Student: The target is a DUF732 domain-containing protein from Micromonosporaceae.

Target sequence: MRPRRLWEGAIIVLAAGLLTACGGPEDEEAPATAAVDAAAATEADQRAQEQAAIPPKPDEDTAAAYIAALKAINPEITKDREPERLVDRGRDQCATIKTFPNEPEKVVMYTNMRFTSPGHPDGFGKATAKQINAVIVEHLCPDLA

Starting minibinder: MSKKERKKIFRKAFEFLLALLRAGIVDDEFLKKAYKKLKKLAGDDEEFLEDLIEMLIVKAVAKDEEEFRKSAGRFRKYFE

Predicted starting complex, target first:
Amino acid sequence: MRPRRLWEGAIIVLAAGLLTACGGPEDEEAPATAAVDAAAATEADQRAQEQAAIPPKPDEDTAAAYIAALKAINPEITKDREPERLVDRGRDQCATIKTFPNEPEKVVMYTNMRFTSPGHPDGFGKATAKQINAVIVEHLCPDLA
Amino acid sequence: MSKKERKKIFRKAFEFLLALLRAGIVDDEFLKKAYKKLKKLAGDDEEFLEDLIEMLIVKAVAKDEEEFRKSAGRFRKYFE
Repeated sequence: MRPRRLWEGAIIVLAAGLLTACGGPEDEEAPATAAVDAAAATEADQRAQEQAAIPPKPDEDTAAAYIAALKAINPEITKDREPERLVDRGRDQCATIKTFPNEPEKVVMYTNMRFTSPGHPDGFGKATAKQINAVIVEHLCPDLA
Repeated sequence: MSKKERKKIFRKAFEFLLALLRAGIVDDEFLKKAYKKLKKLAGDDEEFLEDLIEMLIVKAVAKDEEEFRKSAGRFRKYFE
């Protein structure tokens, strides 16, 4: 057996180092400057999303069609999920699809990590993940089709 | 789970993933282990789990530390 024991050793060392303690800093307040920083942070977030190839948020009609298409695959995909979060997960998956254009199994793996339900805690499987990806591309990132 | 508890867990997870990225650790086997650990840490808090999993994926796809830090900025609500 040729296990990847280096990973386990590296994890132990790093985790122990990270638990050195807490030379605990004092608590810090979030003053009015935090509100100004929040506006600047919002613009920085938009820039980072553009650089990561995350598509912009769709309009209301597109979002509704996307969610309806997901529900048509399996209602558990959308059940008890906030619509905005379902859209954000799909937008994130668009970036993954663009990042791995020649690695469909890796893309499917990330779909199964992003879309789960209590009955499907590890994802809905390869066949359903492919259907989810097709819905995502069609509605949220059609330029990747 | 409390807001303070979420922040502490998220910050420690971020520092751990940053350290792995600096060490050049990109193995799919480690990704699966991290995924399982993050699910245990989040418990029944599904929104928090979604954010932790997205940070894990951001680390897994980032080509360097600069890209990871920029993409992880979207999680700033867990940092002060």

Tutor: All structures here are computer models, and the effects on binding are predicted from them rather than measured.

Student: What happens with asparagine in place of the binder's Asp28 and glutamate in place of Arg76?

Tutor: Computed binding goes down. In helix 4, Arg76 forms a salt bridge with the target's Asp45 and a hydrogen bond to its Ala41 backbone; glutamate keeps neither. Position 28, in helix 2, only grazes the target either way. The charge reversal is the likelier cause, and the starting design remains the template.

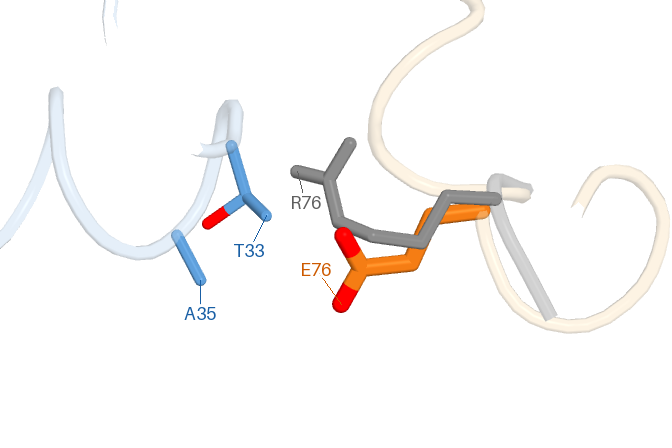
Glutamate in place of Arg76 near target Thr33 and Ala35, with the old binder overlaid on the new pose (old side chain gray, new orange, target residues blue). These views use one predicted model apiece and draw its polar contacts as dashes; the text goes by what most predictions agree on, which may be fewer bonds.

Student: And glutamate in place of Lys12, with arginine in place of Lys70?

Tutor: The modelled interface improves, making this mutant the template. In helix 4, Lys70 hardly reaches the target's Ala48 and Gln51, whereas arginine rests against both and hydrogen-bonds to Gln51. Glu12, in helix 1, just brushes target Leu6. Arginine's longer reach may matter most, though neither mutation appears alone.

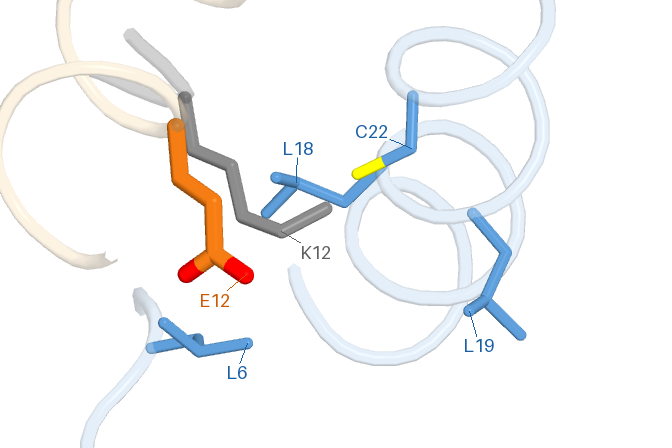
Glutamate in place of Lys12, with target Leu6, Leu18, Leu19 and Cys22.

Student: What about aspartate in place of Glu12, arginine in place of Glu47 and leucine in place of Phe79?

Tutor: That mutant is far inferior by the score. Arg47, in helix 3, pairs with the target's Glu82 but gives up Glu47's contacts with target Arg85. Asp12 has no stable contact, Leu79 in helix 4 finds target Val36, and the binder's Arg70 loses its hydrogen bond. These changes don't identify one culprit.

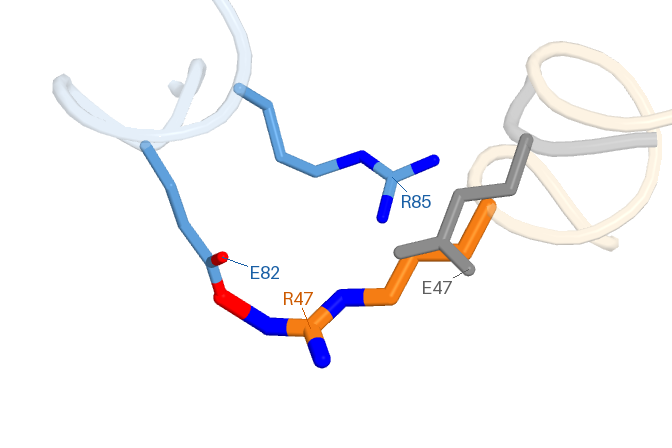
Arginine in place of Glu47, with target Glu82 and Arg85.

Student: And arginine in place of Glu47 alone?

Tutor: Computed binding drops sharply. A like-charge pairing with the target's Glu82 becomes a salt bridge, and the backbone hydrogen bond to its Arg85 survives, but the packing against Arg85 goes. A positive charge may be unwelcome beside that arginine.

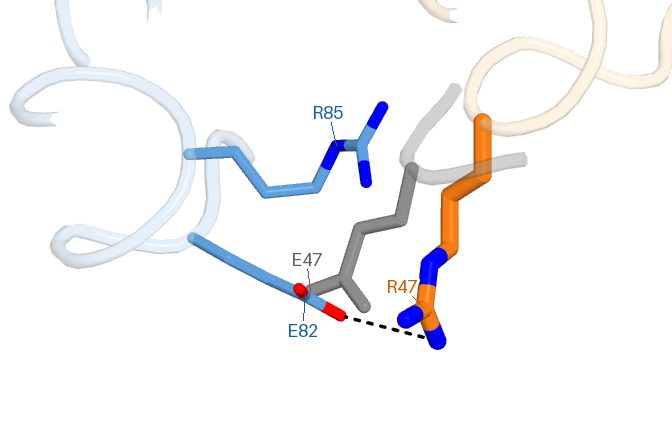
Arginine in place of Glu47 as a single mutation, with target Glu82 and Arg85.

Student: How about leucine in place of Lys37, glutamine in place of Leu38 and leucine in place of Arg70?

Tutor: It is a poorer predicted binder. Leu70 lies against the target's Ala48 and Ala52 but cannot hydrogen-bond to its Gln51. In helix 2, position 38 stops packing against target Trp7, and position 37 loses a faint touch on target Leu6. Any of these losses could contribute.

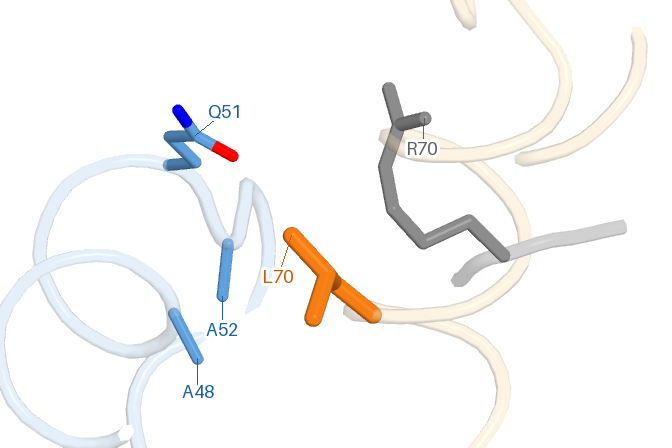
Leucine in place of Arg70, with target Ala48, Gln51 and Ala52 and the old binder overlaid on the new pose.

Student: Aspartate in place of Glu5, valine in place of Ile57 and alanine in place of Arg74?

Tutor: The modelled interface deteriorates badly, with no reliable placement of the binder. In the template, Ile57 of helix 3 nestles against the target's Tyr110, Met113 and Arg114, and Arg74 of helix 4 pairs with its Asp92. Shortening those two probably matters more than changing Glu5, which makes no lasting contact from helix 1.

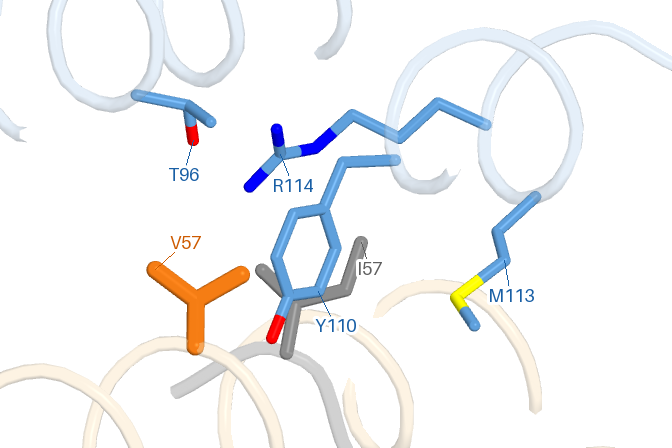
Valine in place of Ile57, with target Thr96, Tyr110, Met113 and Arg114.

Student: What does glutamate in place of Asp51 do?

Tutor: It is predicted to weaken binding greatly. Asp51, in helix 3, forms a salt bridge with the target's Arg85, while glutamate finds no steady partner and the binder shifts. The charge is unchanged, so side-chain length appears to matter.

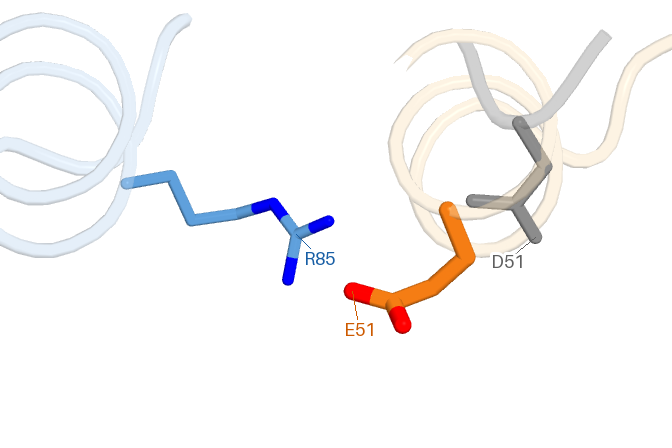
Glutamate in place of Asp51, with target Arg85.

Student: And lysine in place of Glu50, with serine in place of Glu54?

Tutor: Computed binding falls steeply, and the binding position becomes uncertain. Both glutamates sit in helix 3: Glu50 pairs with the target's Arg81, Arg85 and Arg89, and Glu54 with its Arg89 and Arg114. Reversing one charge and removing the other presumably spoils the match with this basic patch.

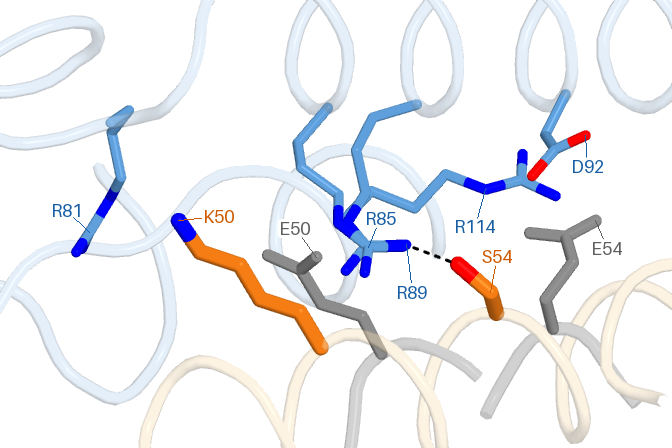
Lysine in place of Glu50 and serine in place of Glu54, with target Arg81, Arg85, Arg89, Asp92 and Arg114.

Student: What about tyrosine in place of Leu41?

Tutor: The mutant is a much poorer predicted binder. Leu41, in helix 2, only skims the target's Leu6, and tyrosine makes no stable contact. The binder moves and its Arg70 leaves target Ala48, but the contacts hardly explain so large an effect.

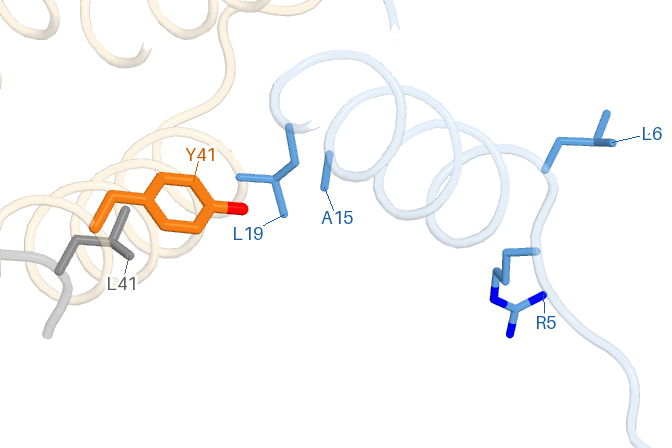
Tyrosine in place of Leu41, with target Arg5, Leu6, Ala15 and Leu19.

Student: Tryptophan in place of Glu50, with valine in place of Arg69?

Tutor: By the score, that is far inferior. Tryptophan lies against the target's Arg81, Arg85 and Arg89 but forfeits the salt bridges, and the binder's Glu47 loses hold of Arg85. Val69, in helix 4, merely grazes target Ala35. Bulk seems a poor substitute for charge, though position 69 may share the blame.

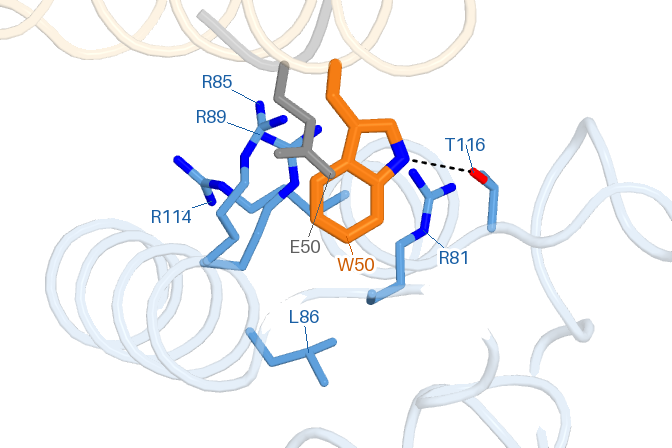
Tryptophan in place of Glu50, with target Arg81, Arg85, Leu86, Arg89, Arg114 and Thr116.

Student: And methionine in place of Ile57?

Tutor: The modelled interface deteriorates greatly. Methionine touches the same target residues, Tyr110, Met113 and Arg114, so no lost partner explains it. Perhaps isoleucine's particular branched shape fits better than a flexible chain.

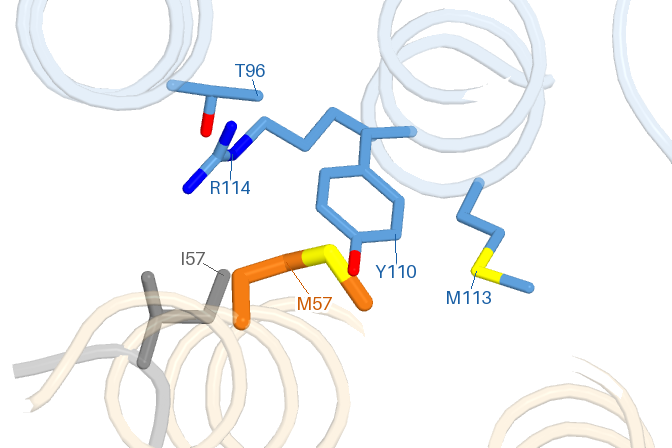
Methionine in place of Ile57, with target Thr96, Tyr110, Met113 and Arg114.

Student: How does phenylalanine in place of Arg69 fare?

Tutor: Computed binding goes down. Neither side chain holds a steady contact with the target. The binder shifts, bringing its Leu56 onto target Met113 and its Ala60 onto target Tyr110, which leaves the decline unexplained.

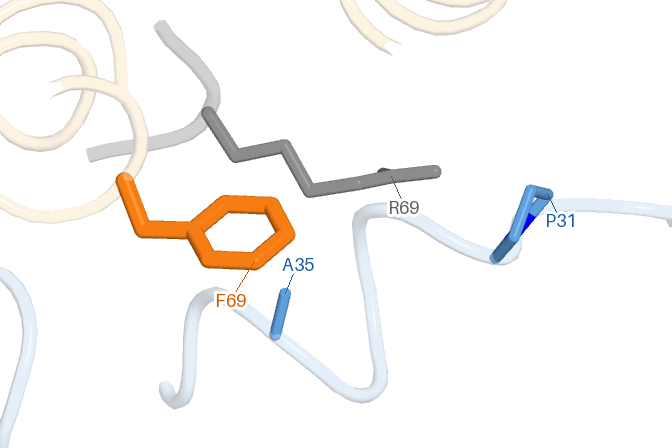
Phenylalanine in place of Arg69, with target Pro31 and Ala35.

Student: And aspartate in place of Leu41?

Tutor: This is predicted to weaken binding severely, and no dependable pose emerges. Leucine's contact with the target's Leu6 is marginal, yet both tyrosine and aspartate are costly. It may instead support the binder's own fold.

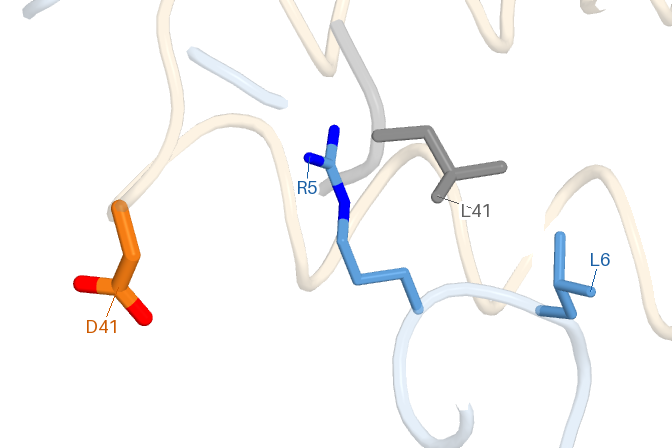
Aspartate in place of Leu41, overlaid on the template's pose, with target Arg5 and Leu6.

Student: What about serine in place of Glu46?

Tutor: It makes a far poorer predicted binder. Glu46, in helix 3, forms a salt bridge with the target's Arg81, which short, neutral serine cannot keep. The binder's Glu47 gains a bridge to target Arg85, apparently without compensating.

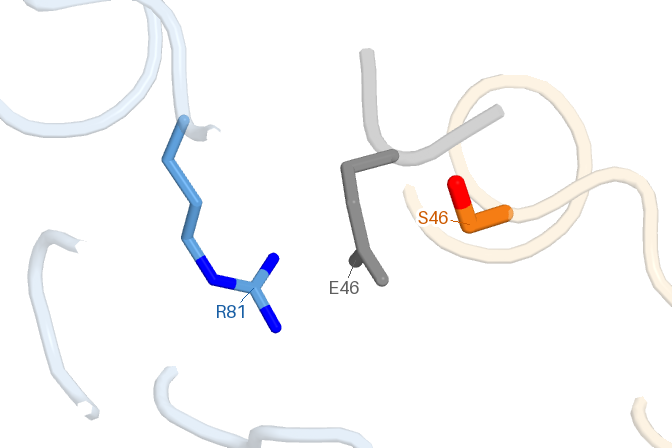
Serine in place of Glu46, with target Arg81.

Student: And alanine in place of Glu47?

Tutor: The mutant is inferior by the score, though less so than with arginine. Alanine keeps the packing and backbone hydrogen bond with the target's Arg85 and removes the like charge near its Glu82. Together, the two substitutions suggest that negative charge helps here overall.

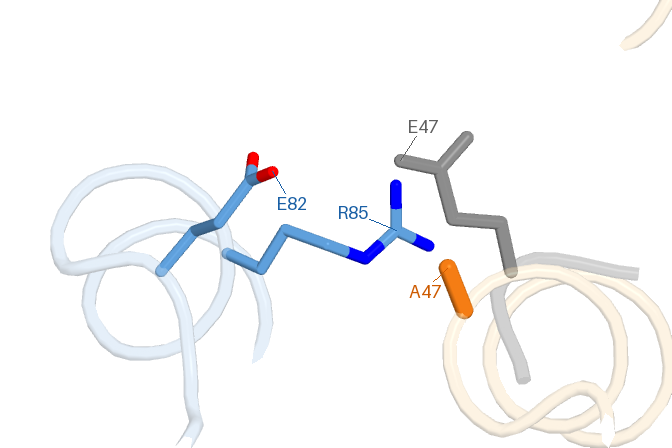
Alanine in place of Glu47, with target Glu82 and Arg85.

Student: What happens with methionine in place of Val61?

Tutor: Computed binding goes up, and this becomes the template. From helix 3, valine reaches only the target's Phe100, while methionine also lies along its Ala95, Thr96 and Thr99. The longer nonpolar chain seems to fill space that valine leaves open.

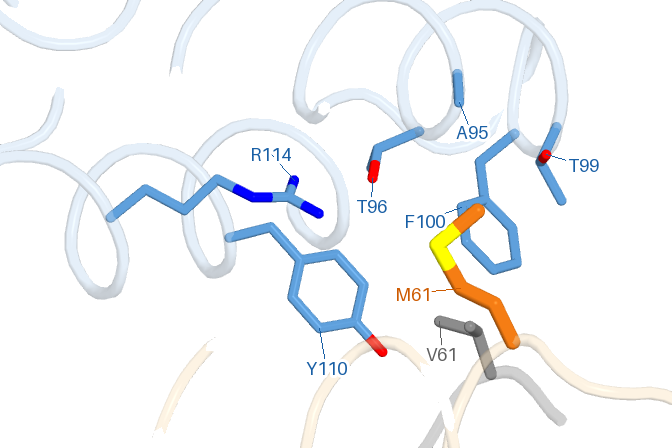
Methionine in place of Val61, with target Ala95, Thr96, Thr99, Phe100, Tyr110 and Arg114.

Student: And phenylalanine in place of Tyr35, isoleucine in place of Val58 and asparagine in place of Ser71?

Tutor: The combination is predicted to strengthen binding, so it is kept. Phe35, in helix 2, stays against the target's Met113 but loses tyrosine's hydrogen bond to its Pro121 backbone. Ile58 in helix 3 has no steady target contact, and Asn71 in helix 4 newly brushes target Ala48 and Ala52. The binder resettles, adding its Leu31 against Met113, but no single mutation can be credited.

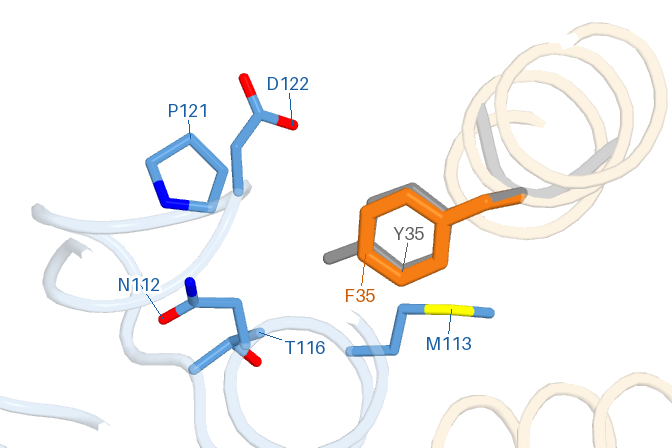
Phenylalanine in place of Tyr35, with target Asn112, Met113, Thr116, Pro121 and Asp122 and the old binder overlaid on the new pose.

Student: Which design is best overall?

Tutor: That last mutant, a far better predicted binder than the start, with a confidently modelled interface. It carries Glu12, Phe35, Ile58, Met61, Arg70 and Asn71.

Final sequence: MSKKERKKIFREAFEFLLALLRAGIVDDEFLKKAFKKLKKLAGDDEEFLEDLIEMLIIKAMAKDEEEFRRNAGRFRKYFE

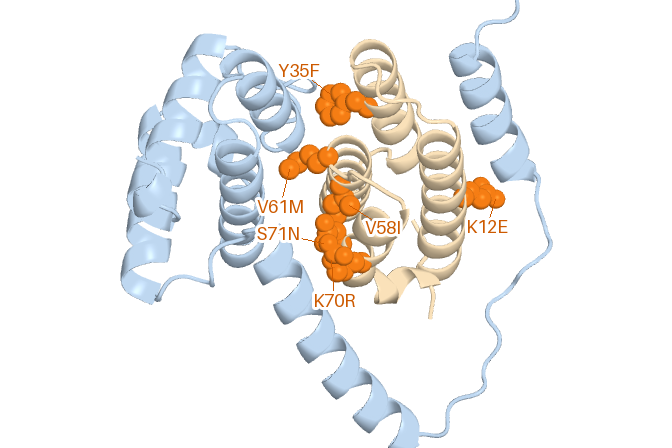
The final complex, with the target pale blue, the binder pale orange and side chains that differ from the start as orange spheres.

Student: So what does this target want from a binder?

Tutor: The predictions favor an acidic helix 3 facing the target's Arg81, Arg85, Arg89 and Arg114, with glutamate at 46, 47, 50 and 54 and the shorter aspartate at 51. Beside it, they favor nonpolar packing: binder Leu31, Phe35 and Ile57 around target Met113, and Met61 reaching target Thr96, Thr99 and Phe100. In helix 4, arginines at 70, 74 and 76 appear to suit the target's Gln51, Asp92 and Asp45, although the evidence comes from combined mutations.

They argue against removing or reversing the acidic charges, lengthening Asp51 or reshaping Ile57. Replacing the binder's Leu41 or Arg69 is also disfavored, even though they make little or no contact with the target.